The target was superoxide dismutase [Cu-Zn] from Psychrobacter.

Target sequence: MKKLLTTSAILASALALSACQTTPTKGDLPAEVQPVLQAQMQTVDVSQAHLGKMYLRPIQGGVQVFGELTGLNPGSTYAIHIHENGTCANKGQDAGGHFNALNKPHGHPSSMESHAGDLPNITADANGVARMNFVRKDISVDPRVANTVHNRAFIIHAGADDYTSQPAGNSGDRMACGVIEAY

Starting minibinder sequence: QELISEEYMSGITRKEAMASFRWFFGPENPDAVEEVERIFKENPDEKILFFDIKAGGVVYKFHVEFLQ

Predicted complex (target, then binder):
């Protein structure tokens, strides 16, 4: 599948390739995807191993939820959700249930019938790396409004979300947590 | 064995989506970024795109629904 751009890359030269790459302008993210909120994800066990970061960026149609996580079991699929309380205490249990500003049932995050905190599963590749890139239309990054995700928490579960079981998709134990705070 | 990741994105402009794909795949997967750029260029009027990108041993199955 990998194919170098043979015609335009050669004729466009190294300068065109350099022009296509953005230089990081702030933090570890390129200027075109600068978020407003972030969460540093850590396992809930005593090691508190760092898995990477989740980010939230307002866009025209909602809030983009994206991030890269590492140190996961290769080939495994994990549930991830936004939970209502911004704390990771008690192995993430103090984060409470899924953030549910609109009083909806648990569901597939593309459905109108899902928690505001419901998100797609993530799958770790052969290197134990998983990425998310999803848009929620019913959340906000503004701490002054009820549907804000500011000061809530991401929770990664040991199992996958089945997208139907109430209240949490039968996702298994909480495995990792990160409090959502200013970028 | 081939890993499959299903990726859904809606409520997003073409510009915002392309920025997101550059982050998602690059710089480690420049061929994947180039392929998405080609797909967007070759399908300029589509409101919904379905396409597959293979990168890092994963087949990403994208469903992108644009605002415009």
């Amino acid at each position: 599948m990998k194919k170098l751009l043979t015609t335009s890359a050669i004729l466009a030269s190294a300068l065109a390739l350099s022009a296509c790459q953005t230089t990081p302008t702030k933090g570890d993210l390129p200027a075109e995807v600068q978020p407003v909120l972030q969460a540093q994800m850590q396992t809930v066990d005593v090691s508190q191993a760092h898995l990477g970061k989740m980010y939230l960026r307002p866009i025209q149609g909602g809030v983009q939820v994206f991030g890269e996580l590492t140190g996961l079991n290769p080939g495994s699929t994990y549930a991830i959700h936004i939970h209502e309380n911004g704390t990771c205490a008690n192995k993430g249990q103090d984060a409470g249930g899924h953030f549910n500003a609109l009083n909806k049932p648990h569901g597939h995050p593309s459905s109108m019938e899902s928690h505001a905190g419901d998100l797609p599963n993530i799958t770790a590749d052969a290197n134990g790396v998983a990425r998310m890139n999803f848009v929620r239309k019913d959340i906000s990054v503004d701490p002054r409004v009820a549907n804000t995700v500011h000061n809530r928490a991401f929770i990664i579960h040991a199992g996958a979300d089945d997208y139907t079981s109430q209240p949490a998709g039968n996702s298994g134990d909480r495995m990792a947590c990160g409090v959502i705070e200013a970028y | 064995q081939e890993l499959i990741s299903e990726e859904y994105m809606s409520g997003i402009t073409r510009k915002e989506a392309m920025a997101s794909f550059r982050w998602f795949f690059g710089p480690e997967n420049p061929d994947a970024v180039e392929e998405v750029e080609r797909i967007f260029k070759e399908n300029p009027d589509e409101k919904i795109l379905f396409f597959d990108i293979k990168a890092g041993g994963v087949v990403y199955k994208f469903h992108v629904e644009f605002l415009q």

All structures and binding effects here are model predictions, and experiments might show otherwise.

## Candidate 1: D31E

D31E left predicted binding about level with the starting design, which remained the parent sequence. In the binder's second helix, neither aspartate nor the longer glutamate kept a consistent contact with the target, although the binder's placement changed.

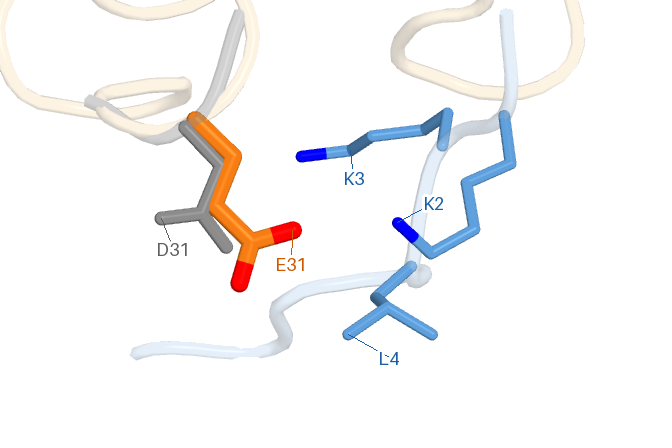
D31E with target Lys2, Lys3 and Leu4, showing the old side chain in gray, the new one in orange and target residues in blue. The close-ups each come from a single predicted structure, whose polar contacts are dashed; only those that persist from model to model count as bonds in the text.

## Candidate 2: P27T

P27T gave a poorer predicted binder and was dropped. Neither residue engaged the target consistently from this loop, but the binder moved and its Thr13 lost contact with target Gln60. Proline restricts the backbone, so it may have helped by shaping the loop.

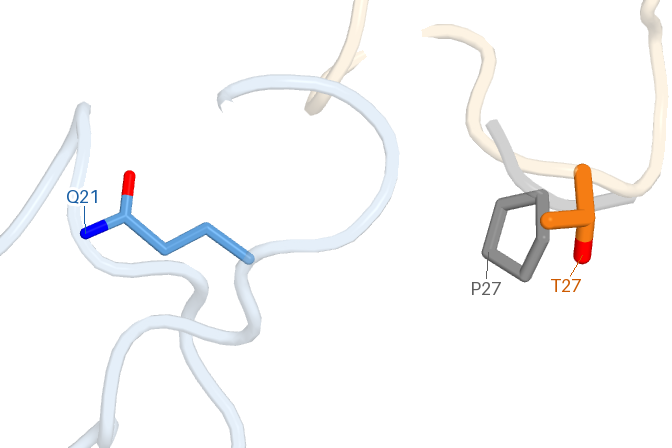
P27T shown with target Gln21.

## Candidate 3: L67F

L67F came out behind in the prediction, so leucine stayed. Both side chains rested against target Gln60 from the binder's C-terminal loop. The binder settled differently, perhaps to accommodate the bulkier ring, which found no additional partner.

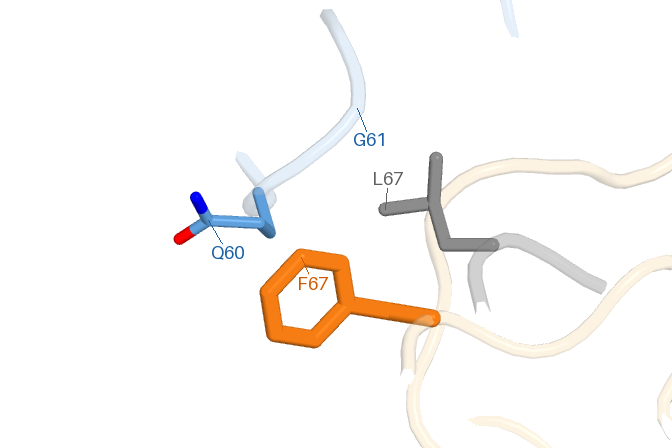
L67F with target Gln60 and Gly61.

## Candidate 4: Y8Q

Y8Q was predicted to stabilize the complex, and this candidate became the parent sequence. In the binder's first strand, Tyr8 had only grazed target Ser110, Asn133 and Phe134. Gln8 lay against Phe134 and formed a main-chain hydrogen bond with the backbone of Asn133.

As the binder repositioned, its Ile4, Glu6 and Glu7 gained hydrogen bonds to target Thr123, His108 and Asn133, respectively. Binder Gly11, Thr13 and Glu16 gave up contacts along target Ile59 to Gly61. The slimmer, more flexible glutamine probably let the binder's strand approach closely enough to pair with the target's.

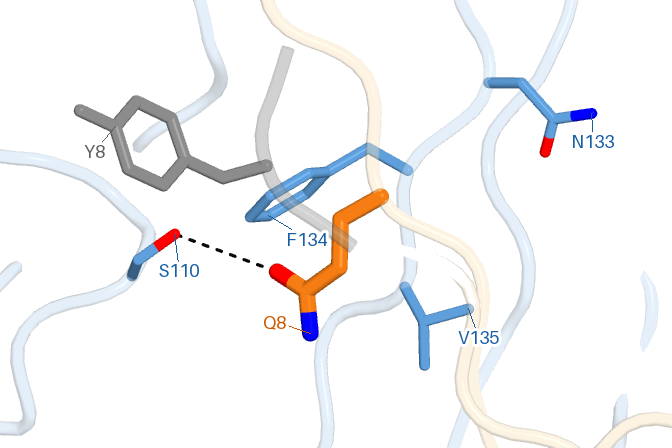
Y8Q with target Ser110, Asn133, Phe134 and Val135.

## Candidate 5: K15E

K15E was expected to reduce affinity sharply and was not kept. Lys15, in the binder's first helix, had leaned on target Glu32, whereas Glu15 had no lasting partner. Replacing a positive charge with a negative one near that glutamate likely introduced repulsion. Binder Arg22 picked up a salt bridge to Glu32, and Gly11 and Glu16 recovered earlier contacts, but the binder's strand lost hydrogen bonds at Ile4, Glu6 and Gln8.

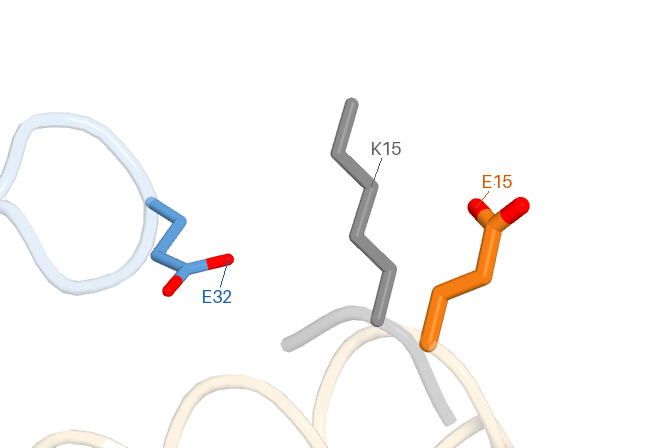
K15E shown with target Glu32.

## Candidate 6: E28D

With E28D, predicted affinity was essentially unchanged, and the parent sequence stood. Glu28, in a binder loop, had formed salt bridges with target Lys26 and Arg131 while sitting near the like-charged target Glu68. The shorter aspartate merely brushed target Pro24. Relief from repulsion may have offset the lost bridges, or they may have contributed little.

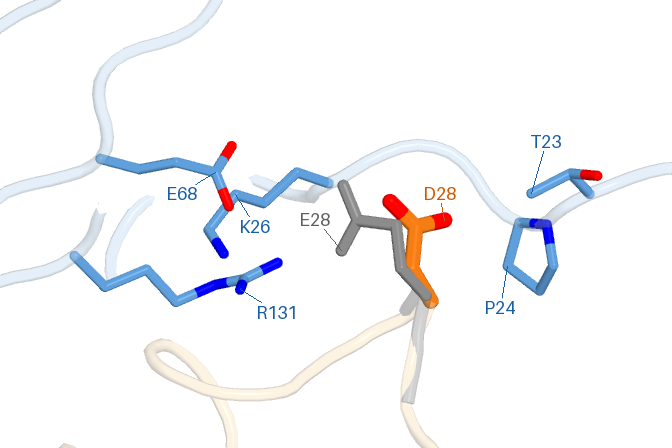
E28D with target Pro24, Lys26, Glu68 and Arg131.

## Candidate 7: D52E

The D52E candidate was expected to be a weaker binder and was set aside. Asp52, in the binder's second strand, had skimmed target Leu4, Leu5 and Thr6, while glutamate retained only a faint contact with Leu5. The binder also moved, but such marginal contacts did not explain the decline.

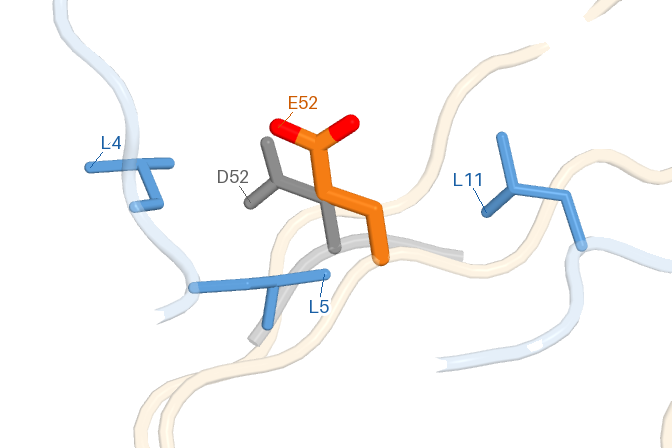
D52E with target Leu4, Leu5 and Leu11.

## Candidate 8: W23D

W23D was predicted to destabilize the complex severely and was discarded. From the binder's first helix, Trp23 had nestled among target Lys26, Leu29, Pro30, Tyr55, Phe66 and Gly67, with its backbone hydrogen-bonded to Lys26. The aspartate variant could not be placed reliably, so its contacts were unknown. A small, charged side chain presumably could not replace a broad aromatic ring in this largely nonpolar pocket.

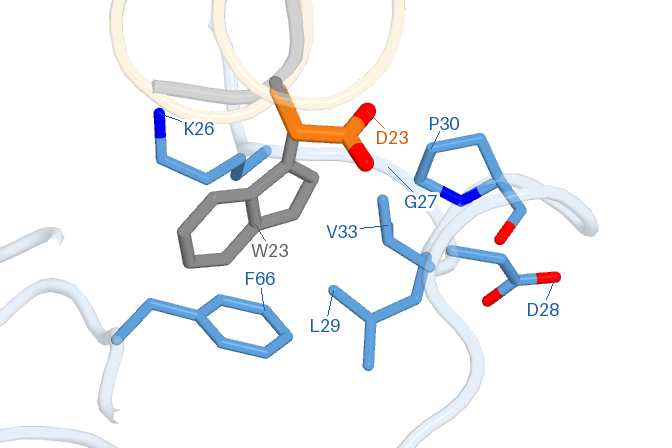
W23D overlaid on the parent's binding position, with target Lys26, Leu29, Pro30, Val33 and Phe66.

## Candidate 9: N29M

N29M came out about even in the prediction and was not carried forward. At this binder loop position, methionine made fuller contact with target Arg131 than asparagine had. However, binder Pro27 parted from target Pro24, and binder Glu28 lost its salt bridge to target Lys26, so gain and loss may have cancelled.

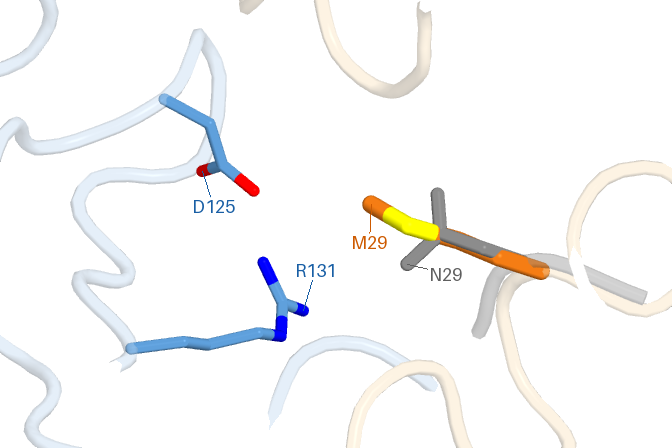
N29M with target Asp125 and Arg131.

## Candidate 10: S10F

S10F made no clear difference to predicted binding, so serine was retained. Ser10, in the binder's first strand, had lain at the fringe of target Ile59, Val135 and Lys137, and phenylalanine settled against the last two. The added packing was apparently offset by the loss of polar contacts from binder Ser20 to target Gln64, and from binder Gly26 and Glu28 to target Lys26.

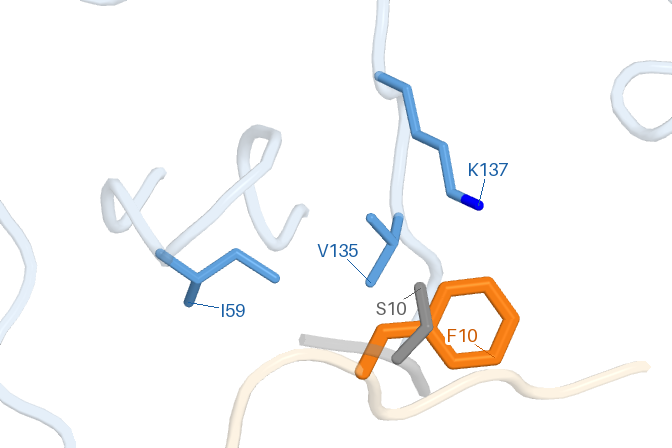
S10F with target Ile59, Val135 and Lys137.

## Candidate 11: S5R

S5R produced a far poorer predicted binder and was rejected. Ser5, also in the first strand, had made only glancing contact with target Arg131. Arginine reached target Ile122 and Thr123 and hydrogen-bonded to the backbone of Asn121.

The binder was displaced, however, losing its hydrogen bonds at Ile4, Glu6 and Glu7 while regaining the starting design's contacts at Gly11, Thr13 and Glu16. As with K15E, the result suggested that bonding along the strand mattered more than the contacts that replaced it.

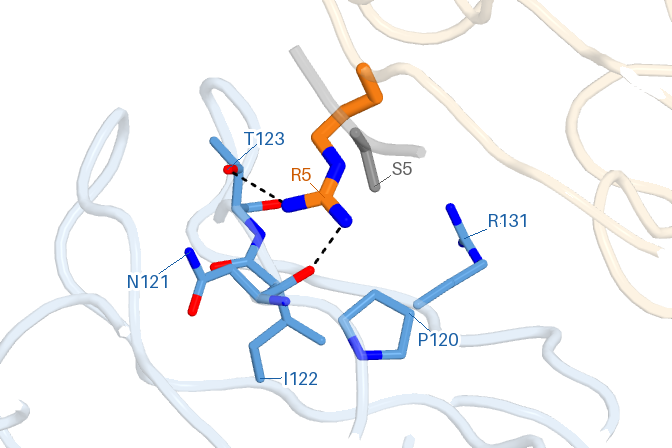
S5R with target Asn121, Ile122, Thr123 and Arg131.

## Candidate 12: L3E

L3E fell behind the parent sequence in the prediction and was dropped. Near the start of the binder's first strand, both residues lay against target Gly75 and Thr123. Leucine probably suited this uncharged patch better, because shielding a carboxylate from water is costly. Binder Glu28 also lost its salt bridge to target Lys26.

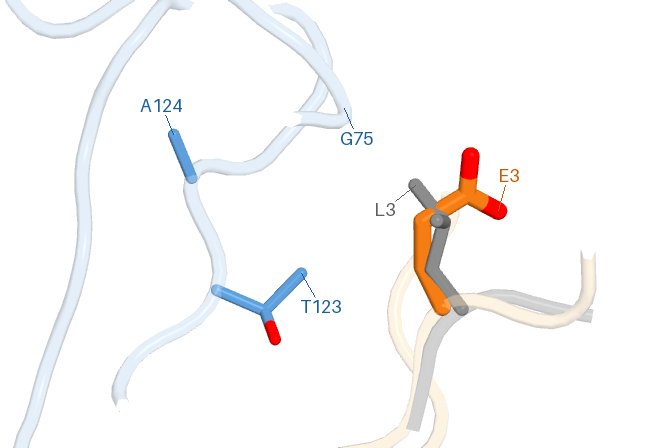
L3E with target Gly75, Thr123 and Ala124.

## Candidate 13: M9L

M9L was expected to enhance affinity and joined Y8Q in the parent sequence. In the binder's first strand, Met9 had contacted target Asn133, while Leu9 met both Asn133 and Gln64. Nearby, binder Gly11 gained a hydrogen bond between its backbone and that of target Gln60. The branched, less flexible leucine may have fitted more snugly across the two target strands.

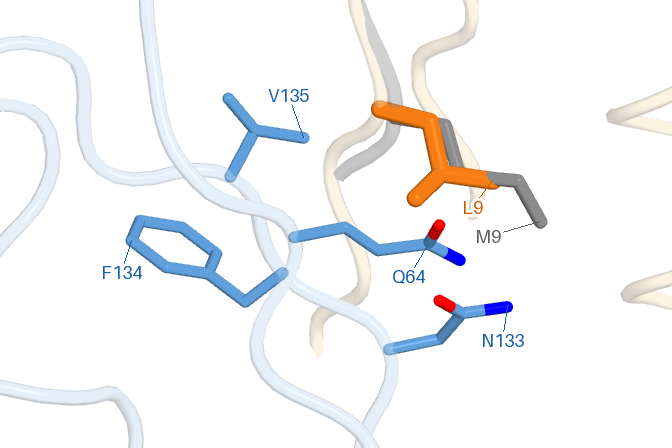
M9L with target Gln64, Asn133, Phe134 and Val135.

## Candidate 14: F21L

F21L came out ahead in the prediction and was added to the parent sequence. Phe21, in the binder's first helix, had no persistent contact with the target, and leucine only just reached target Asn133. Elsewhere, binder Tyr60 came to rest against target Arg131. The benefit may therefore have been indirect, with the smaller hydrophobic side chain letting the binder's helix and strands settle differently.

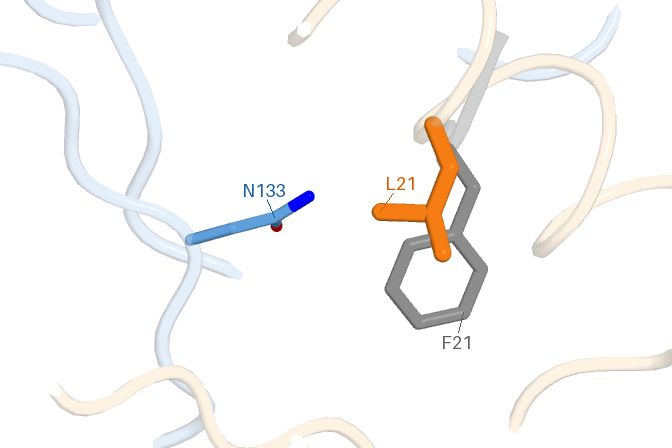
F21L shown with target Asn133.

## Candidate 15: S10I

S10I was expected to bind about as well as the parent sequence and was not adopted. Isoleucine turned serine's slight contact with target Lys137 into a fuller one, and binder Gln8 gained a hydrogen bond to the backbone of target Val135. In exchange, binder Gly11 lost its bond to target Gln60, and binder Ile12 drew away from target Ile59. Like phenylalanine, this larger hydrophobic residue seemed only to trade one set of contacts for another.

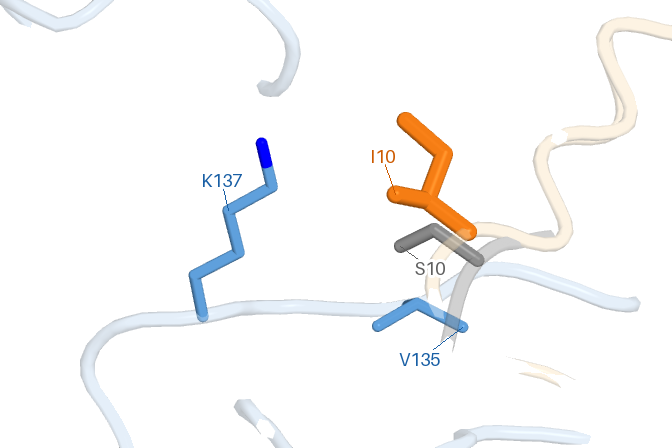
S10I with target Val135 and Lys137.

## Final sequence

The best design overall was candidate 14, carrying Y8Q/M9L/F21L. It was a far better predicted binder than the starting design, and its interface was modelled with confidence.

Final minibinder sequence: QELISEEQLSGITRKEAMASLRWFFGPENPDAVEEVERIFKENPDEKILFFDIKAGGVVYKFHVEFLQ

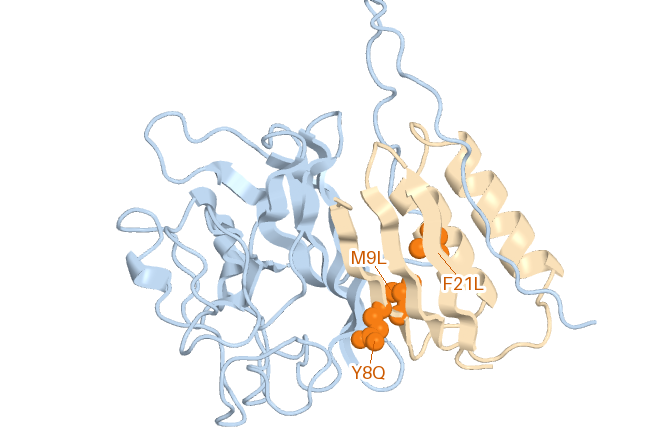
The whole final complex, with the target in pale blue, the binder in pale orange and the Y8Q/M9L/F21L side chains as orange spheres.

## What the predictions favored

The predictions favored a binder whose first strand lay close to target Thr123 and paired with the backbone of target Asn133 and Val135. Along that strand, they preferred glutamine to tyrosine at position 8, leucine to methionine at 9, and leucine to glutamate at 3. Small serine fared much better than arginine at 5 and was sufficient at 10.

In the binder's first helix, they favored the large aromatic Trp23 in the pocket around target Leu29, Pro30, Tyr55 and Phe66, and the positive Lys15 beside target Glu32. Leucine was preferred to phenylalanine at binder position 21, as it was in the terminal loop at 67. Binder Pro27 and Asp52 were also worth keeping, for less clear reasons.

The main substitutions to avoid were acidic residues at binder positions 15 and 23 and arginine at 5. Extra hydrophobic contact at positions 10 and 29 brought no predicted gain, and in each case it came with the loss of hydrogen bonds or salt bridges elsewhere.